The binder covered a surface of a Streptomyces site-specific integrase formed by its N-terminal segment, the neighbouring helices and a short loop. Acidic residues and small nonpolar side chains lay along the helices, with exposed arginine and lysine side chains nearby.

Target sequence: MPSRSWTLGEWLAYWLEHIVKPEREHNTYVKYESKVRLYLVPHLGKKSLVKLTPAQIRTFMAALRREKVGASARFEVLRVLRNALNRAMREELVTRNVALLVDMPKVSKDRGTAWNAREAIAFLRSVRAHRLYAACVLVPGPRPPAQ

The starting design was an antibody Fv: VH: EVQLVQSGPELKKPGASVKVSCKASGYRVTYYIMNWVRQAPGQGLEWMGWIFMGDGDTTYADDFKGRFVFSLDTSVSTAYLQISSLKAEDTAVYYCERGPYPHNWGQGTLVTVSS VL: DIQVTQSPSSLSASVGDRVTITCITSTDIDKGLNWYQQKPGKVPKLLISGASKLQPGVPSRFSGSGSGTDFTLTISSLQPEDVATYYCLQDYSEPFTFGQGTKVEIK

Predicted structure:
């Protein structure tokens, strides 16, 4: 059931403190919290949760690119947003996850990590609860996590 | 615990200015909007607008565009309402309010404007 | 701007009565309507958000219903402590708009 009374910033604050912090590993909370504080709240925090559009998210992603935020960080930010909006759907605050309608940034070749396609897929599928990363959401590989 | 603590009552003459404060604590203040609501004596509630505590962006209802200015100081987590060129009809209780979860009101600030 | 018409402006009822207050909006606001209670001399208190979601600590005799343009607050069995003025607020679209209020008294 949608309500204007939530802005995205207000939902993200609630989501971090009442959902991520008690349910996920501390490292996951720290990663999500930093992306929310540094990127999501400053650009999108005052937007109405229920009226958020894919166009507004594309504009946000373009702004991060112009600010020289790297592709990996931009990928993580959109992944965090997708996770927060998936939970908003489960809480019936929105009827769809509009961040799923925005393409992920293309991640450049790995410069110092030994990530293979399986690890990238597991990361993307397990955004919230994986012990290396606390887990993700993407095109499945051999080990698709729940999300 | 979420708290919104407003400044004390004000008695002013017409033409003066007043600045009401609302100090917020117990939550991530910069993630939220802060609403301002007016209630004249014996009257109903009027939504005045909001300020986003993260960047200071504001929205005002039409009747409050002009003499009413919202501002903030993030270093002390405080929102402000300034009213200039005070008129007798500005006599009211002014509330700050945040929602949606948990929903909290400040205790209200009575501003009295009398000649 | 979205107009909100609240009725009645006042009512007087006996303890135990079912009380109904309505808000009608000038345009479809889905479920973007909230109900507040203000007891004499007190700050307003949110009772119902999103047309029907009862807030924590609010007695279950309070309920909200409606969507679109017609909304209702119901007190199933009026109690002495329910003497207050009740307001609806549409928060679907800015500027947000309060109803005029309904003063509820005990006979």
């Amino acid at each position: 059931m949608p309500s204007r009374s939530w802005t995205l910033g207000e939902w993200l604050a609630y989501w971090l403190e009442h959902i991520v912090k008690p349910e996920r590993e501390h490292n996951t909370y720290v990663k999500y919290e930093s992306k929310v504080r540094l990127y999501l709240v400053p650009h999108l925090g005052k937007k109405s949760l229920v009226k958020l559009t894919p166009a507004q998210i594309r504009t946000f992603m373009a702004a991060l690119r112009r600010e020289k935020v790297g592709a990996s960080a931009r990928f993580e930010v959109l992944r965090v947003l997708r996770n927060a909006l998936n939970r908003a759907m489960r809480e019936e605050l929105v009827t769809r996850n509009v961040a799923l309608l925005v393409d992920m940034p293309k991640v450049s070749k790995d410069r110092g990590t030994a990530w293979n396609a399986r690890e990238a897929i597991a990361f993307l599928r397990s955004v919230r609860a994986h012990r290396l990363y606390a887990a993700c959401v993407l095109v499945p590989g051999p080990r698709p996590p729940a999300q | 615990e979420v708290q919104l603590v407003q400044s004390g009552p004000e008695l002013k003459k017409p033409g003066a200015s007043v600045k009401v404060s609302c100090k917020a604590s117990g939550y991530r203040v910069t993630y939220y909007i802060m609403n301002w609501v007016r209630q004249a004596p014996g009257q109903g509630l009027e939504w005045m607008g909001w300020i986003f505590m993260g960047d200071g962006d504001t929205t005002y209802a039409d009747d409050f565009k002009g003499r009413f200015v919202f501002s903030l100081d993030t270093s002390v987590s405080t929102a402000y309402l300034q009213i200039s060129s005070l008129k007798a009809e500005d006599t009211a209780v002014y509330y700050c309010e945040r929602g949606p979860y948990p929903h909290n009101w400040g205790q209200g600030t009575l501003v009295t404007v009398s000649s | 701007d979205i107009q909100v018409t609240q009725s009645p402006s006042s009512l007087s009822a006996s303890v135990g009565d079912r009380v109904t207050i309505t808000c009608i909006t000038s345009t479809d606001i889905d479920k973007g309507l909230n109900w507040y209670q203000q007891k004499p001399g007190k700050v307003p208190k949110l009772l119902i958000s999103g047309a029907s979601k009862l807030q924590p600590g609010v007695p279950s005799r309070f309920s909200g219903s409606g969507s679109g343009t017609d909304f209702t607050l119901t007190i199933s069995s009026l109690q002495p402590e329910d003497v207050a003025t009740y307001y609806c607020l549409q928060d679907y679209s800015e500027p947000f708009t309060f109803g005029q209020g309904t003063k509820v008294e005990i006979k």

Binder residues carry a VH or VL label and are numbered sequentially along each chain; unlabelled residues belong to the target. All structures, and all verdicts on whether binding strengthened, weakened or held, came from computation rather than measurement.

## Variant 1: VH position 33

VH Ile33→Ala shortened a CDR-H1 residue that rested against Thr7 and hydrogen-bonded through its backbone to Glu10. Predicted affinity fell sharply, and the starting design was kept. No reliable binding pose emerged. Alanine retains the backbone groups, so the likelier cause was lost side-chain packing against Thr7.

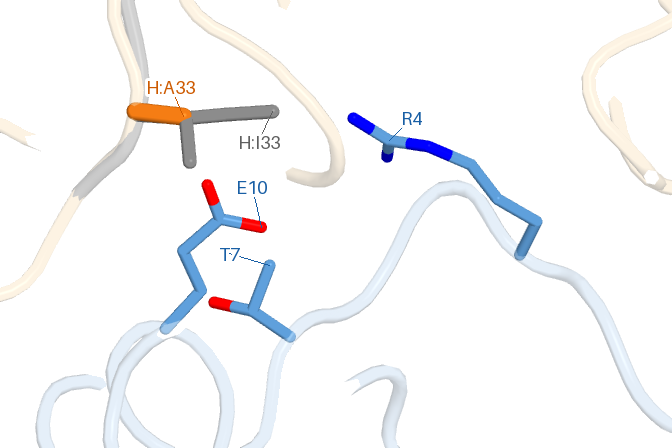
VH Ile33→Ala, with the old side chain in gray, the new one in orange, and target Arg4, Thr7 and Glu10 in blue. Each close-up shows one of several predicted models, with close polar atoms joined by dashes; the text follows the consensus of the predictions, so the two can differ.

## Variant 2: VH position 31

VH Tyr31→Lys replaced a ring lying across Gly9, Ala13, Val36 and Val41, at a position whose backbone bonded to that of Glu10. The result was a large fall in predicted affinity, so tyrosine stayed. The variant could not be placed with confidence. A flexible, charged side chain was probably poor cover for this nonpolar patch.

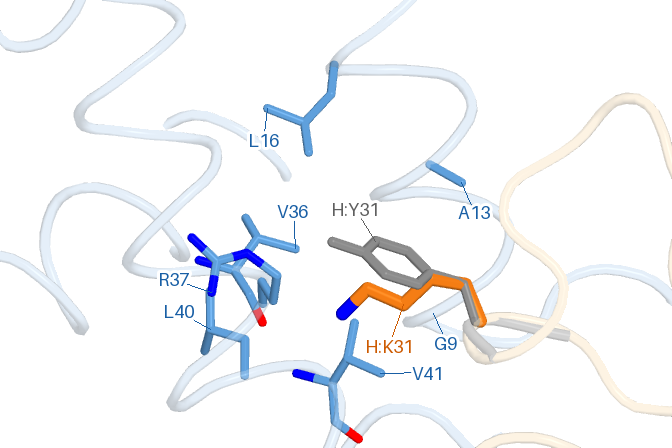
VH Tyr31→Lys beside target Gly9, Ala13, Val36 and Val41.

## Variant 3: VH position 57

In CDR-H2, VH Asp57→Phe changed a residue that lay against Lys46 and formed a salt bridge with it. Predicted affinity dropped far below that of the start, and the mutation was discarded. The complex had no dependable geometry. Phenylalanine can pack against a lysine but cannot balance its charge, which may explain the loss.

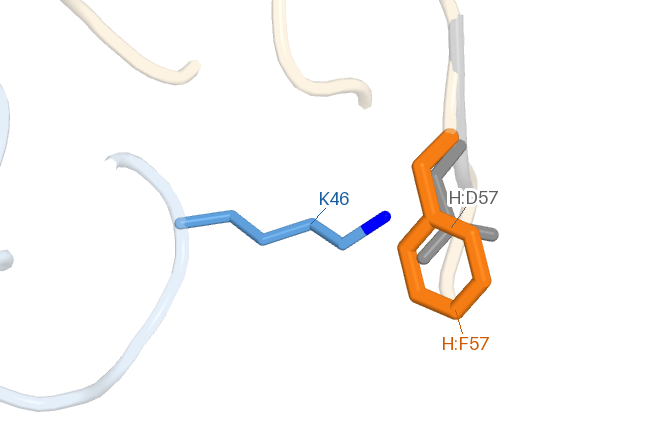
VH Asp57→Phe next to target Lys46.

## Variant 4: VH position 31

VH Tyr31→Gln put a neutral amide where the ring had covered Gly9, Ala13, Val36 and Val41. Predicted affinity fell steeply, leaving the starting design in place. No convincing pose was found. Taken with the lysine result, this suggested that losing the broad aromatic surface was costly even without an added charge.

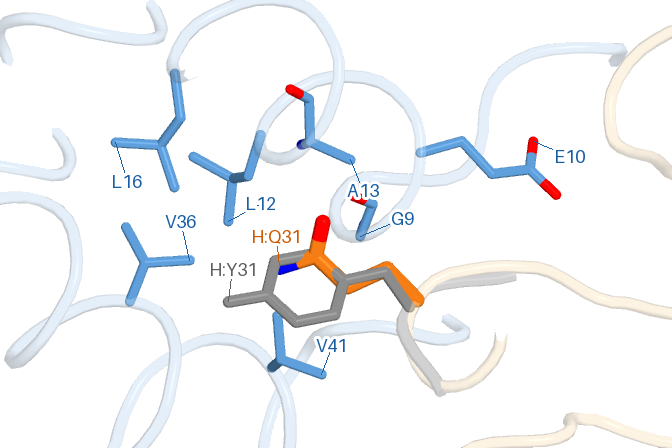
VH Tyr31→Gln with target Gly9, Glu10, Ala13, Val36 and Val41.

## Variant 5: VH positions 28, 52, 57 and 100

This variant combined VH Arg28→Lys, VH Phe52→Leu, VH Asp57→Asn and VH Pro100→Asn. The arginine had formed salt bridges with Glu17 and Glu33, hydrogen-bonded to Tyr29 and touched Ala13. The phenylalanine had covered Gly45 and Lys46, the aspartate had paired with Lys46, and the proline had sat against Ser5, Trp6 and Glu10.

Together they caused a large fall in predicted affinity, and none was kept. The pose became uncertain. Several charge and packing interactions may have weakened at once, but no single mutation could be blamed.

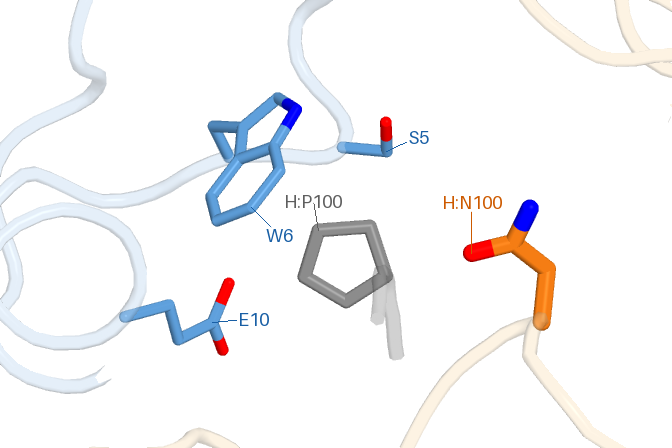
VH Pro100→Asn near target Ser5, Trp6 and Glu10.

## Variant 6: VL position 93

VL Ser93→Asp placed a negative charge on a CDR-L3 residue that had only grazed Lys51. Predicted affinity rose, making this the best design so far. The aspartate formed a salt bridge with Lys51, so the gain probably came from turning a marginal contact into a complementary charge pair.

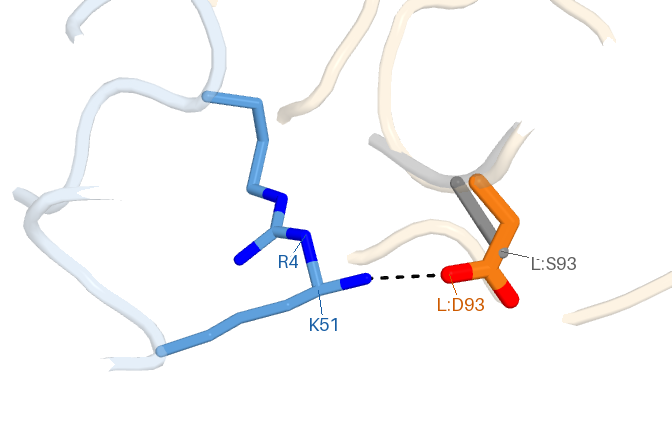
VL Ser93→Asp with target Arg4 and Lys51.

## Variant 7: VH position 33

With VL Asp93 carried forward, VH Ile33→Trp enlarged the side chain resting on Thr7. Predicted affinity fell heavily, and isoleucine was retained. There was no trustworthy pose to inspect. With alanine also disfavored, the site seemed to need a close fit, alanine being too small and tryptophan probably too bulky.

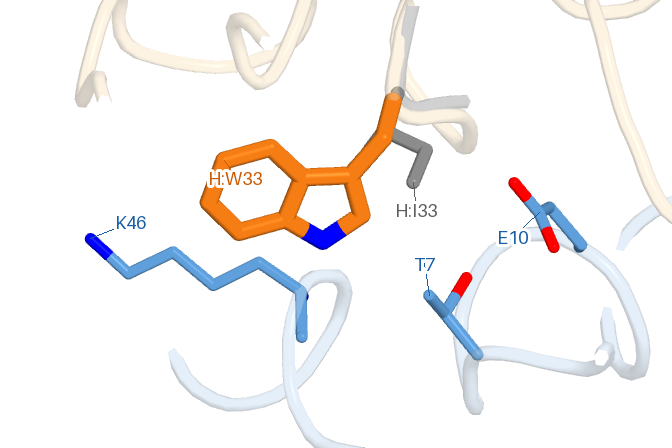
VH Ile33→Trp among target Thr7, Glu10 and Lys46.

## Variant 8: VH positions 30, 55, 57 and 100

VH Thr30→Phe, VH Asp55→Gln, VH Asp57→Ser and VH Pro100→Asn were made together. The threonine had brushed Val41, both aspartates had paired with Lys46, and the proline had contacted Ser5, Trp6 and Glu10. A steep fall in predicted affinity followed, and the set was dropped. The binder had no well-defined placement. Removing the negative charge around Lys46 was a plausible cause, though inseparable from the other changes.

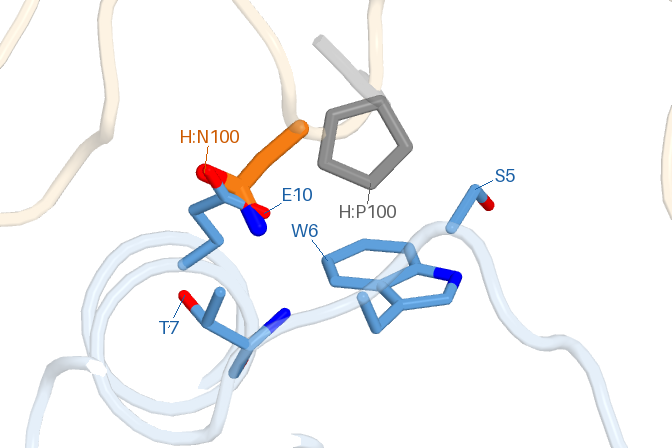
VH Pro100→Asn alongside target Ser5, Trp6, Thr7 and Glu10.

## Variant 9: VH position 100

VH Pro100→Gly removed the CDR-H3 ring that lay against Ser5, Trp6 and Glu10. Predicted affinity rose, and the glycine joined VL Asp93 in the best design so far. Its backbone hydrogen-bonded to Glu10, while VL Asp91 gained a hydrogen bond to Ser5. Glycine has the backbone NH that proline lacks and allows more conformations, which may have let the loop settle into polar contacts.

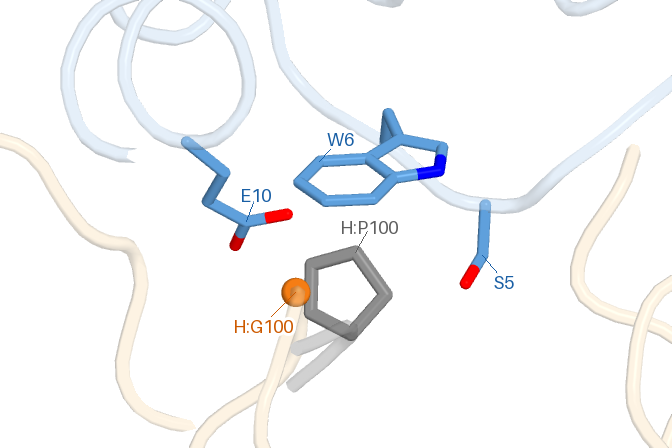
VH Pro100→Gly with target Ser5, Trp6 and Glu10.

## Variant 10: VH position 101

VH Tyr101→Phe took the hydroxyl off a ring packed against Trp6 and Tyr14. Predicted affinity was essentially unchanged, and the variant was not adopted. Phenylalanine kept those contacts and also reached Met1 and His18, while VL Pro56 met Met1. The hydroxyl appeared dispensable, and the added contacts brought no evident benefit.

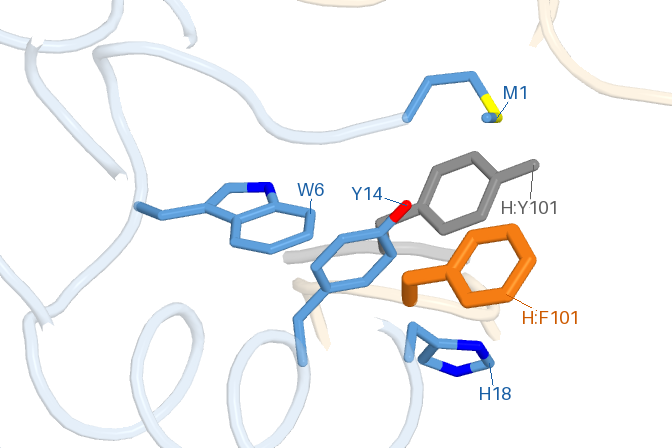
VH Tyr101→Phe amid target Met1, Trp6, Tyr14 and His18.

## Variant 11: VH positions 55 and 99, VL positions 49 and 92

The mutations were VH Asp55→Glu, VH Gly99→Leu, VL Ser49→Lys and VL Tyr92→Val. The aspartate had paired with Lys46, while the glycine and serine had lightly touched Glu10 and Arg4, respectively. The tyrosine had held Lys51 through packing and a backbone hydrogen bond.

Predicted affinity fell far below that of the best design so far, which stood. No reliable complex was obtained. Leucine might have crowded CDR-H3, or the new lysine might have repelled Arg4, but neither was tested alone.

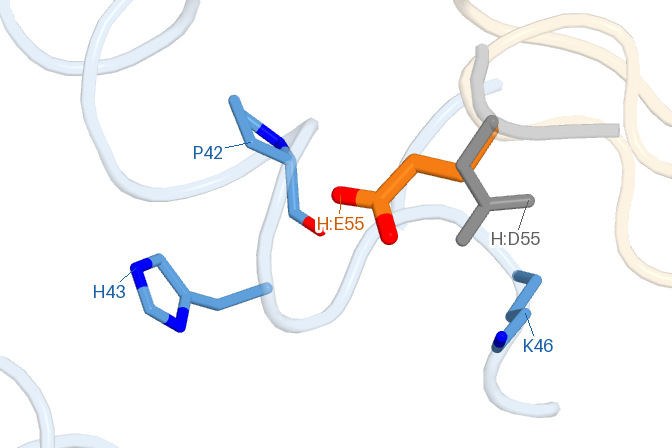
VH Asp55→Glu near target Pro42, His43 and Lys46.

## Variant 12: VH position 32

VH Tyr32→Lys put a positive charge in place of a ring that leaned on Glu10 and Ala13. The fall in predicted affinity was large, so tyrosine remained. The new contacts could not be assigned confidently. Any attraction to Glu10 apparently failed to replace the ring's packing against the helix.

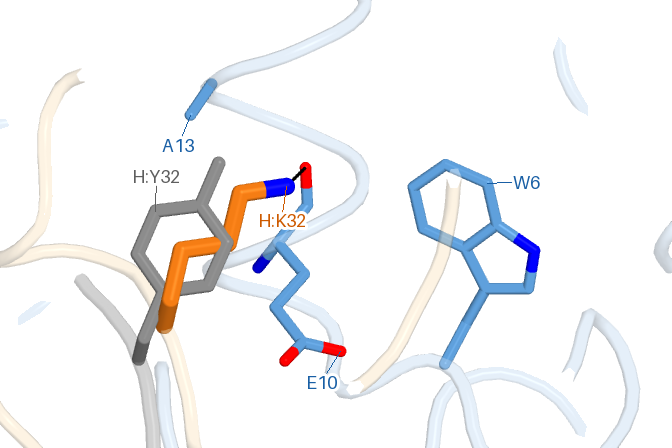
VH Tyr32→Lys beside target Trp6, Glu10 and Ala13.

## Variant 13: VL position 30

VL Asp30→Val removed a charge from a CDR-L1 position with no persistent target contact. Predicted affinity held about level, and the mutation was not carried forward. Valine also made no lasting contact, although VL Asn34 now touched Arg4. The position probably tolerated the change because it lay outside the working interface.

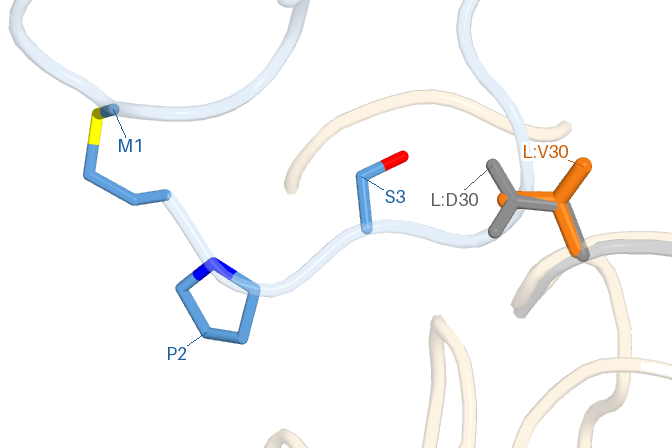
VL Asp30→Val with target Met1, Pro2 and Ser3.

## Variant 14: VL position 53

VL Lys53→Gln neutralized a CDR-L2 residue that skimmed Glu91 and Leu93. Little happened to predicted affinity, and lysine stayed. Glutamine had no consistent contact with the target, suggesting that the lysine's proximity to Glu91 had contributed little.

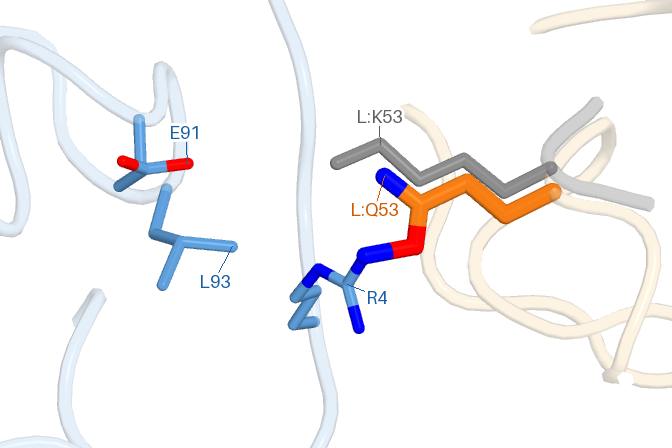
VL Lys53→Gln with target Arg4, Glu91 and Leu93.

## Variant 15: VH positions 31 and 101, VL positions 32 and 50

VH Tyr31→Phe and VH Tyr101→Phe were combined with VL Gly32→Phe and VL Gly50→Leu. The first tyrosine had covered Ala13, Val36 and Val41, and the second Trp6 and Tyr14. VL Gly32 had lacked a stable contact, and VL Gly50 had just reached Ser3. Predicted affinity rose, and all four mutations were kept.

VH Phe31 retained its patch and added Arg37, while VH Phe101 lay against Met1, Tyr14 and His18. VL Phe32 packed against Val50, but VL Leu50 only brushed Ser3, Ser5 and Leu93. Elsewhere, VL Lys31 bonded to the backbone of Glu92, VL Asn34 and VL Ser49 contacted Arg4, and VL Asp91 lost a hydrogen bond to Ser5. New nonpolar contact at Val50 may have helped, but no mutation could take individual credit; VH Tyr101→Phe alone had been neutral.

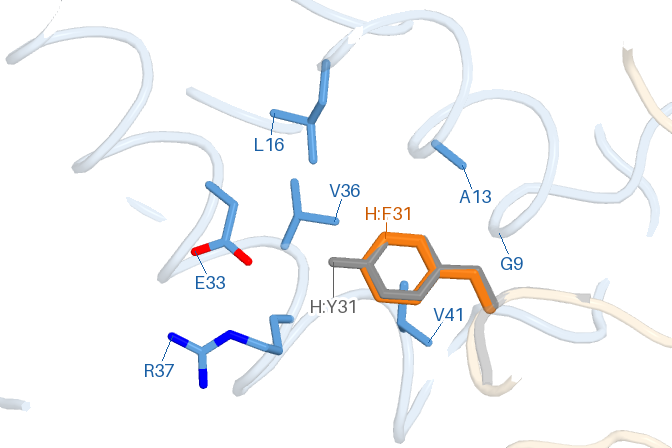
VH Tyr31→Phe facing target Ala13, Val36, Arg37 and Val41.

## The final design

Variant 15 was the best overall, with predicted affinity far above the start and a confidently modelled interface. It carried VH Tyr31→Phe, VH Pro100→Gly, VH Tyr101→Phe, VL Gly32→Phe, VL Gly50→Leu and VL Ser93→Asp.

Final sequence: VH: EVQLVQSGPELKKPGASVKVSCKASGYRVTFYIMNWVRQAPGQGLEWMGWIFMGDGDTTYADDFKGRFVFSLDTSVSTAYLQISSLKAEDTAVYYCERGGFPHNWGQGTLVTVSS VL: DIQVTQSPSSLSASVGDRVTITCITSTDIDKFLNWYQQKPGKVPKLLISLASKLQPGVPSRFSGSGSGTDFTLTISSLQPEDVATYYCLQDYDEPFTFGQGTKVEIK

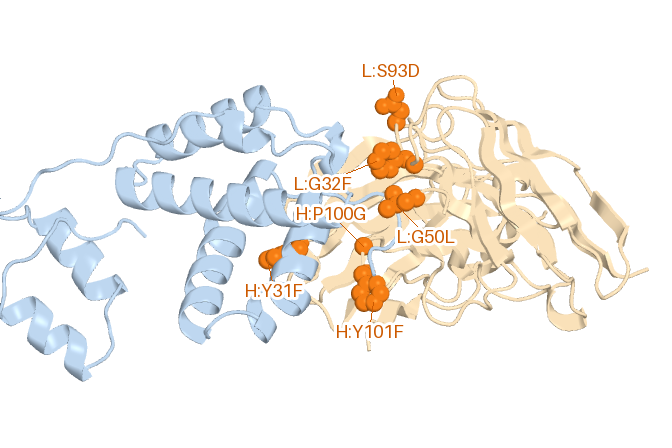
The whole final complex, with the target in pale blue, the binder in pale orange and side chains that differ from the start as orange spheres.

## What the target wanted

The predictions favored acidic partners for the target's exposed basic residues: VH Asp55 and VH Asp57 at Lys46, and VL Asp93 at Lys51. In the final model, VH Glu97 and VL Asp91 also paired with Arg4, and VH Arg28 with Glu17 and Glu33. Of these positions, only VH 57 and VL 93 were tested singly.

Along the helices, they favored aromatic rings: VH 31 over the Ala13, Val36 and Val41 patch, VH 32 against Glu10 and Ala13, and either tyrosine or phenylalanine at VH 101 beside Tyr14. Thr7 was best served by the medium-sized VH Ile33, and VH 100 by glycine, whose backbone bonded to Ser3 in the final model. VH Phe52 near Lys46 and VL Phe32 at Val50 added packing of untested individual value.

The changes to avoid, on these predictions, were flexible polar side chains at VH 31 or VH 32, a much smaller or larger residue at VH 33, and loss of negative charge around Lys46.